# Side-chain swaps in a minibinder against a Pseudooceanicola phosphatase-domain protein

This site asks a binder to cover a patch of proline, leucine and tryptophan while also accommodating exposed backbone, acidic side chains and arginines. It belongs to a phosphotyrosine protein phosphatase I domain-containing protein from Pseudooceanicola.

Target sequence: MNILVLSPANAARSILLETVLNDLGAGRVSARSAGLTPAGAVHPQALKLLEEEDLDTARARTKPLEDVAEAGEVDILITLDTGPAPLKAAVPGTPARGHWSLPDPAALPEDAWEDGFRAAYDWLKARAERLLDHPVETMDTGEITALLRRIGRA

Starting binder: QRLRRFLRRFARILRYFLRELGRAFAEYAAASDDDDAEEDFRDQVRAIVSMLGSLALRRWLRSQ

A model of the two together, with the target as the first chain:
């Protein structure tokens, strides 16, 4: 099952969630992340935090949406933004879509990055755990869409 | 000296989250007649408050 995590810059929140989903869902899901306007590099605090959690950062890279869209159909699309509307990306397939609003910790003052990224990581991990507590690989698109909305509200 | 530095750092963090709340409200106010706009606003506020709360708690525990 292919999950795409989309954020504007693909430097912080979407990198954290991509990495967590691949760790928690190994053998069940394959997560990738992309940006609409990707930053030049993954945020160093994101990499530091993931390494502290002993998570695999080998694939942590900022990527344009085109690169990940060419790799195959998307079953689940999760958009991360503090904006009012979900990002309306055109992706291959008919994915279940969810929008999880979360402020970008990279926009915090630098002396708050450690605490801010940790707060963002905990928020995202809890939601990834709730998603993967369900048999998403056997659920239909409507069921997954409803689940994503319920998790995003929590 | 320590107290002043703590308050300046917290004020910058609080200012950031107040800006995020202001942005969320402005976007909600501009989205008249959209049933999803209210839910989106509530979701944004909930996430902002949760992240601020977690960050504030972590800083408090470190100051003990």
């Amino acid at each position: 099952m292919n999950i795409l995590v989309l954020s504007p810059a693909n430097a912080a929140r979407s990198i954290l969630l991509e990495t967590v989903l691949n760790d928690l869902g190994a053998g069940r899901v394959s997560a990738r992340s992309a940006g609409l306007t990707p930053a030049g590099a993954v945020h160093p605090q994101a990499l530091k935090l993931l390494e502290e959690e002993d998570l695999d950062t080998a694939r942590a890279r900022t990527k344009p949406l085109e690169d990940v869209a060419e790799a195959g159909e998307v079953d689940i699309l999760i958009t991360l933004d503090t904006g009012p509307a979900p990002l309306k990306a055109a992706v291959p397939g008919t994915p279940a879509r969810g929008h999880w609003s979360l402020p970008d910790p990279a926009a915090l003052p630098e002396d708050a990055w450690e605490d801010g990224f940790r707060a963002a990581y905990d928020w995202l991990k809890a939601r990834a755990e709730r998603l993967l507590d369900h048999p998403v690989e056997t659920m239909d698109t409507g069921e997954i869409t409803a689940l994503l909305r319920r998790i995003g509200r929590a | 000296q320590r107290l002043r530095r703590f308050l300046r750092r917290f004020a910058r963090i609080l200012r950031y989250f107040l800006r995020e709340l202001g942005r969320a409200f402005a976007e909600y106010a501009a989205a008249s007649d959209d049933d999803d706009a209210e839910e989106d606003f509530r979701d944004q506020v909930r996430a902002i408050v949760s992240m601020l709360g977690s960050l504030a708690l972590r800083r408090w525990l470190r100051s003990q």

The binder has two helices and 64 residues, and every residue numbered above 64 here is the target's. Each mutant is built on the running best and compared with it. All structures and changes in binding come from computation, not experiment.

## E27A/I48M/L55Y

E27A/I48M/L55Y is predicted to bind much more weakly than the start. Beforehand, E27 rests on target P84, I48 on P103, and L55 against L108, D115 and G116. Tyrosine may be too bulky there, but the mutant cannot be placed reliably, so the cause stays open.

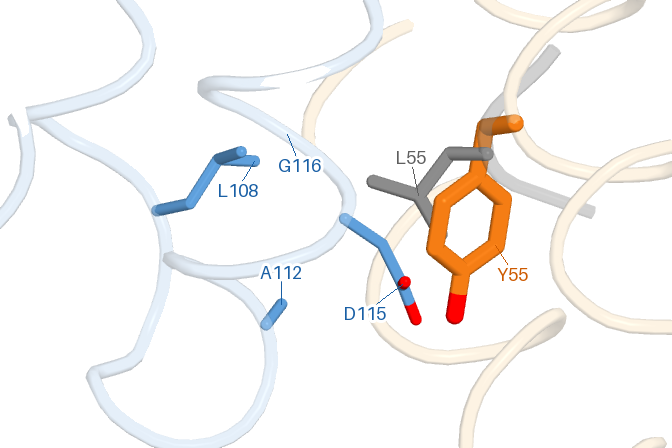
L55Y, with the old side chain gray, the new one orange, and target L108, A112, D115 and G116 blue. Here and below, any dashes link polar atoms that lie close in one sampled model; only those that persist from model to model count as bonds in the text.

## F17V/E39F/R46F

F17V/E39F/R46F is predicted to impair binding. It removes the ring covering target P103 and L108, along with E39's salt bridge to R153 and R46's hydrogen bond to that arginine's backbone. Phenylalanine side chains can supply neither polar link, though the new arrangement is too uncertain to describe.

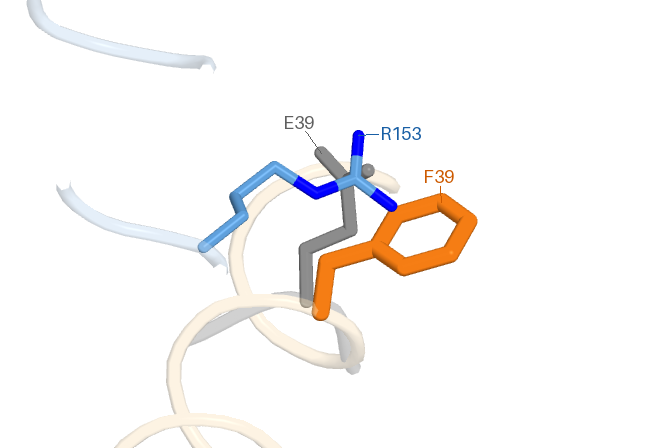
E39F beside target R153.

## E27D/D40Y

E27D/D40Y is predicted to bind more tightly and becomes the running best. Position 27 stays on target P84. On helix 2, D40 meets only P84, whereas Y40 also reaches P86, H99 and R149. The ring's broader coverage is a plausible explanation, although neither swap is tested alone.

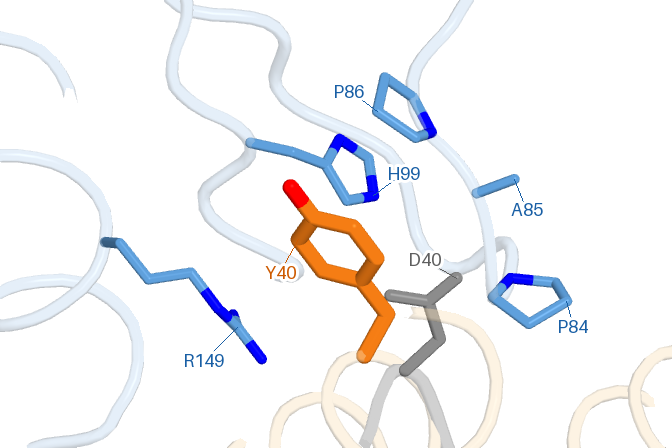
D40Y with target P84, A85, P86, H99 and R149.

## D27K/Q44N/I48L

D27K/Q44N/I48L is predicted to destabilize the complex. The shorter N44 keeps the hydrogen bond to the backbone of target T82 but loses G83, which K27 now touches. L48 lies on P103 as isoleucine does. These small shifts do not clearly explain the result.

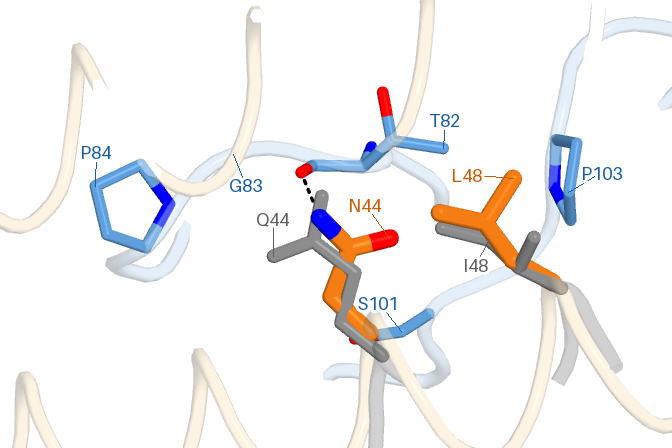
Q44N/I48L with target T82, G83, S101 and P103.

## R42E/I48T/M51L

Predicted to improve binding, R42E/I48T/M51L is carried forward. L51 retains target P103 and trades P105 and G116 for L102 and A119, perhaps a better fit for a branched hydrophobic side chain. T48 only grazes P103, and position 42 has no lasting partner before or after. Q44 loses its hydrogen bond to T82.

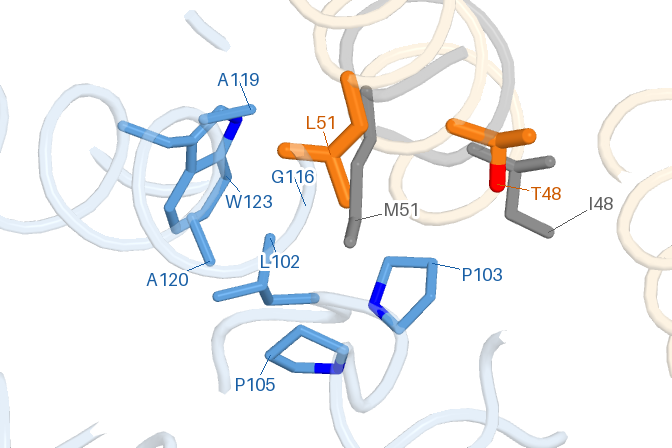
M51L/I48T with target L102, P103, P105, G116 and A119.

## A29V/Q44R/L55V

A29V/Q44R/L55V is predicted to be beneficial and is kept. The hydrogen bond from position 44 moves from the backbone of target G83 to that of T82. V55 stays on D115, and position 29 remains off the interface. Elsewhere, Y40 leaves P84 while binder E42 and D43 gain salt bridges to R153, so part of the benefit may be indirect.

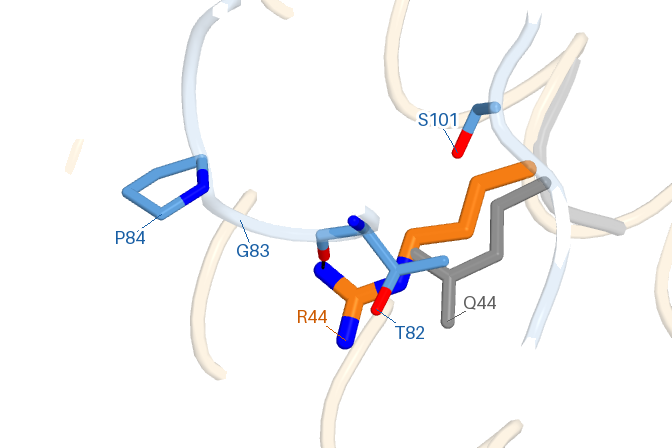
Q44R with target T82, G83, P84 and S101.

## I13P/A31T/S54A

I13P/A31T/S54A is predicted to stabilize the complex, making it the running best. P13 keeps target A112 and adds P109, while T31 and A54 merely brush P84 and A119, respectively. Binder R59 gains a salt bridge to D111. Proline usually strains a helix, but the added contacts may outweigh that cost.

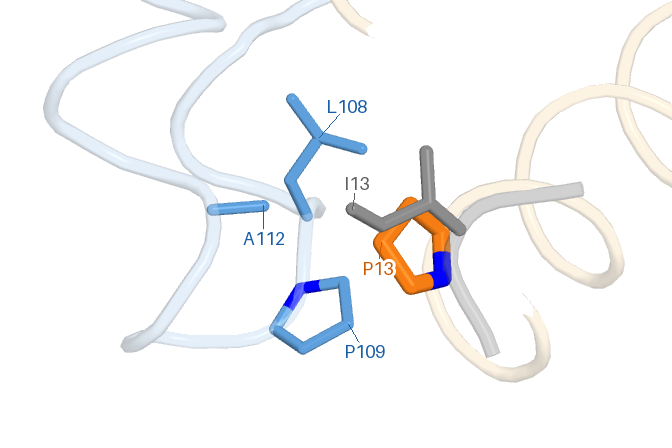
I13P with target L108, P109 and A112.

## E20D/A47L/R62K

E20D/A47L/R62K is predicted to impair binding severely. In the running best, E20 skims target T82 and P103, A47 sits against W123, and R62 pairs with D115. Leucine may crowd the tryptophan, but without a dependable structure for the mutant this is conjecture.

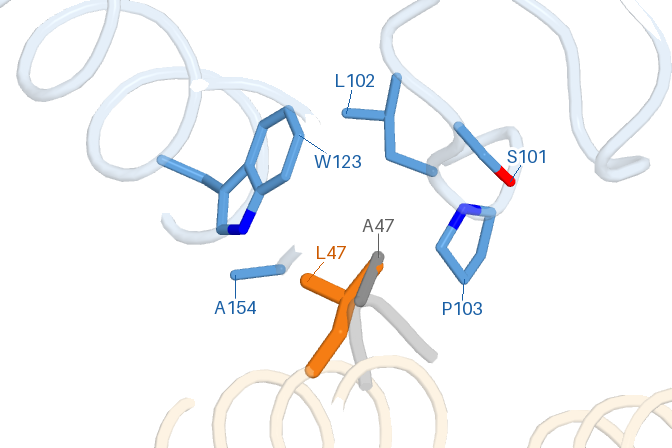
A47L with target L102, P103 and W123.

## R46Y/L51F/R59S

R46Y/L51F/R59S is predicted to bind more weakly. F51 spreads onto target P105, L108, G116, A119 and A120 but leaves L102 and W123. Y46 gives up the hydrogen bond to R153, and S59 the salt bridges to D111 and D115. Binder Y16 also loses its bond to D104, and A47 its contact with W123. Wider packing apparently cannot repay these losses.

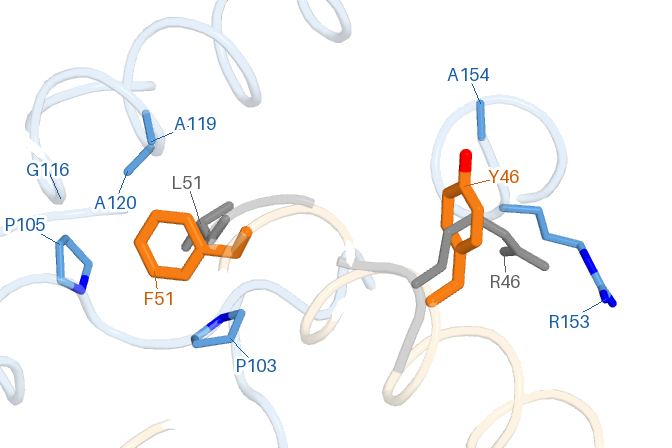
L51F/R46Y with target P103, P105, A119, R153 and A154.

## E20A/D27E

The pair E20A/D27E is predicted to be deleterious. A20 loses light contact with target T82 and P103, while E27 stays on P84. Binder E42 and D43 release R153, which may matter more than D36 gaining a salt bridge to R149 and Y40 regaining P84.

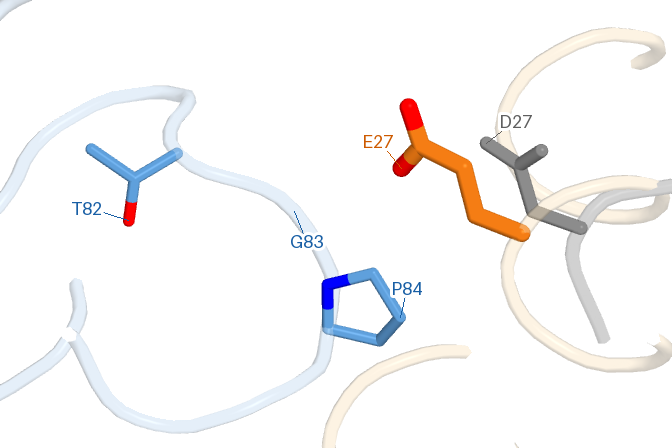
D27E with target T82, G83 and P84.

## Y16I/E39D/D43E

Y16I/E39D/D43E is predicted to destabilize the complex greatly. I16 still meets target L108 but cannot make tyrosine's hydrogen bond to the D104 backbone. D39 keeps the salt bridges to R149 and R153, yet positions 42 and 43 lose theirs to R153. Net charge is unchanged, suggesting that side-chain shape and reach matter.

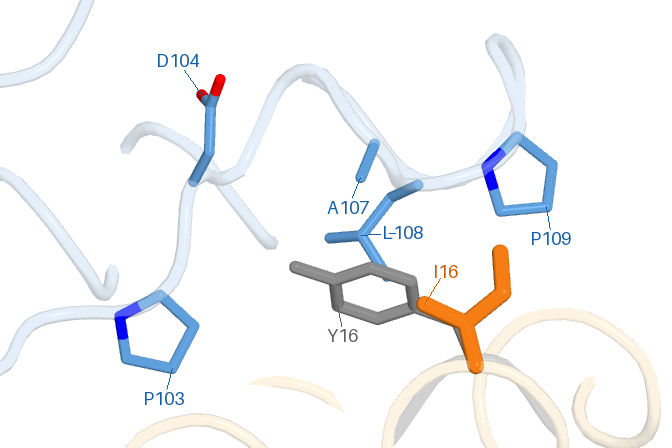
Y16I with target D104, A107, L108 and P109.

## E20Q/R46Y/R62Y

With E20Q/R46Y/R62Y, the design is predicted to bind more weakly. The tyrosines only graze their partners, replacing R46's hydrogen bond to target R153 and R62's salt bridge to D115. Q20 remains marginal at T82. The lost polar links are a likely cause.

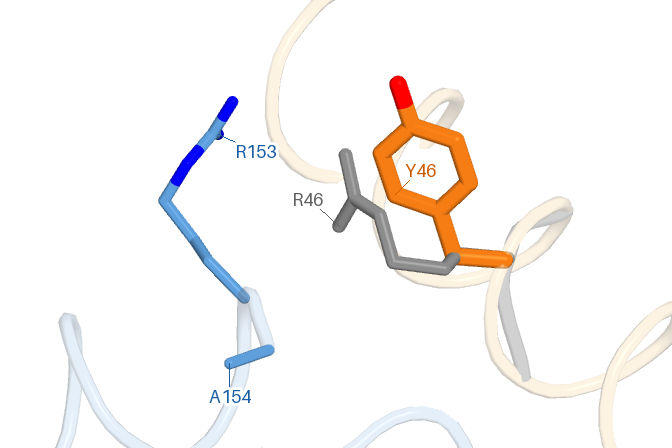
R46Y with target R153 and A154.

## R59K/Q64R

R59K/Q64R is predicted to improve binding and takes over as the running best. K59 drops the salt bridge to target D111 but keeps the bond to its backbone, and now lies against D115 as well as pairing with it. Position 64 has no steady partner either way. The contacts offer no clear reason for the gain.

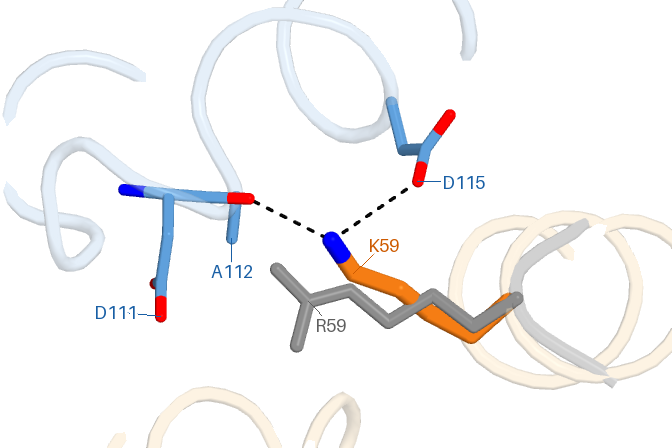
R59K with target D111, A112 and D115.

## R23E/E39R/L51N

R23E/E39R/L51N is predicted to be deleterious. E23 loses the hydrogen bond to the backbone of target T82. R39 forfeits the salt bridges to R149 and R153 and puts like charge beside R149. Polar N51 bonds to the A120 backbone but abandons L102, P103 and W123. Any of these could contribute.

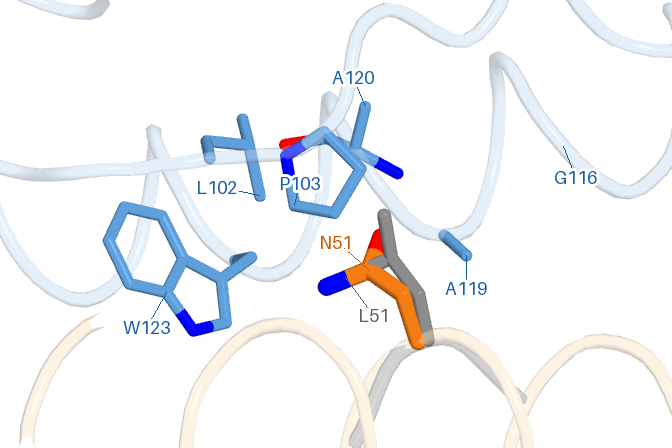
L51N with target L102, P103, A119, A120 and W123.

## E20H/R46D

E20H/R46D is predicted to impair binding. H20 exchanges a hydrogen bond to target T82 for contact with P103. D46 removes a like charge near R153 but hardly reaches that residue and loses the bond to its backbone. The hydrogen bonds may be worth more than the relief of repulsion.

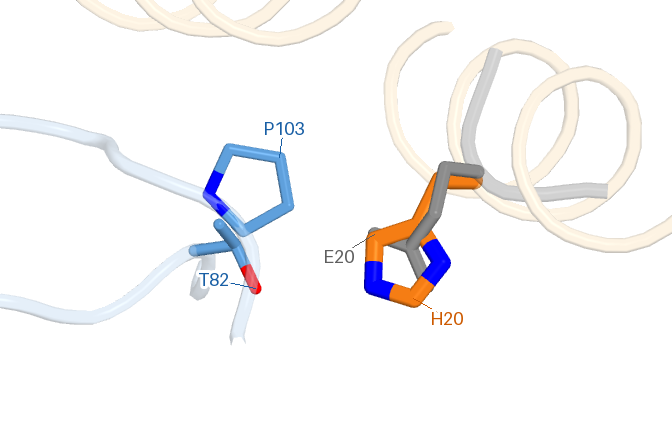
E20H with target T82 and P103.

## D43W/R46E

D43W/R46E is predicted to destabilize the complex. W43 covers target H99, R149 and R153 at the cost of a salt bridge to R153. E46 forms its own bridge there but loses the backbone hydrogen bond. Matching the charge at position 46 thus seems insufficient in this combination.

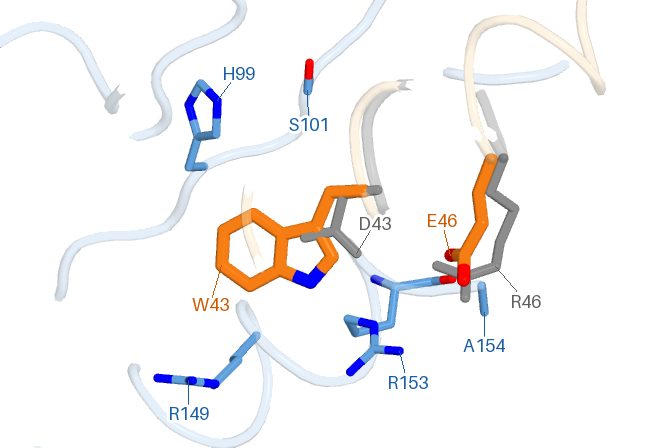
D43W/R46E with target H99, R149, R153 and A154.

## The accumulated swaps

The overall best is the R59K/Q64R mutant, predicted to bind much more tightly than the start. In full, it carries I13P/E27D/A29V/A31T/D40Y/R42E/Q44R/I48T/M51L/S54A/L55V/R59K/Q64R.

Final binder: QRLRRFLRRFARPLRYFLRELGRAFADYVATSDDDDAEEYFEDRVRATVSLLGAVALRKWLRSR

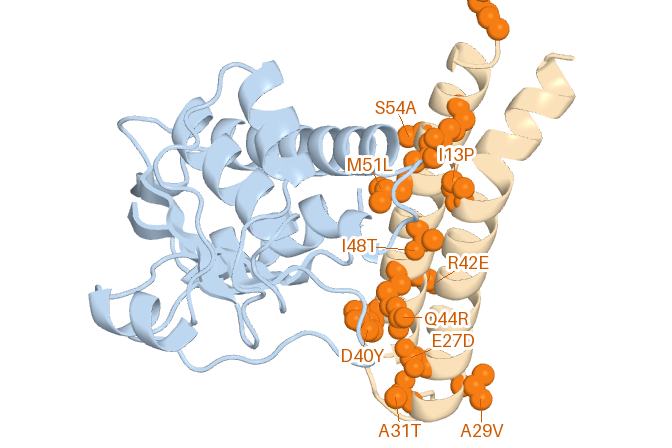
The final complex, with the target pale blue, the binder pale orange, and side chains that differ from the start as orange spheres.

## What this target wants

No swap is tested alone, so these preferences are inferred. For packing, the predictions favor leucine at binder position 51 against target L102, P103 and W123, with a small alanine at 47. They favor tyrosines at 16 and 40, each combining ring contact with a hydrogen bond to target backbone.

Among polar positions, they favor E39, E42 and D43 facing the target's R149 and R153 patch, and basic residues at 59 and 62 facing D115. E20, R23 and R44 hydrogen-bond to T82, and R46 to the backbone of R153.

Every mutant that replaces E20, E39 or R46 is predicted to bind more weakly. The predictions also caution against removing the ring at 16, enlarging 47 or 55, and putting an aromatic or polar side chain at 51.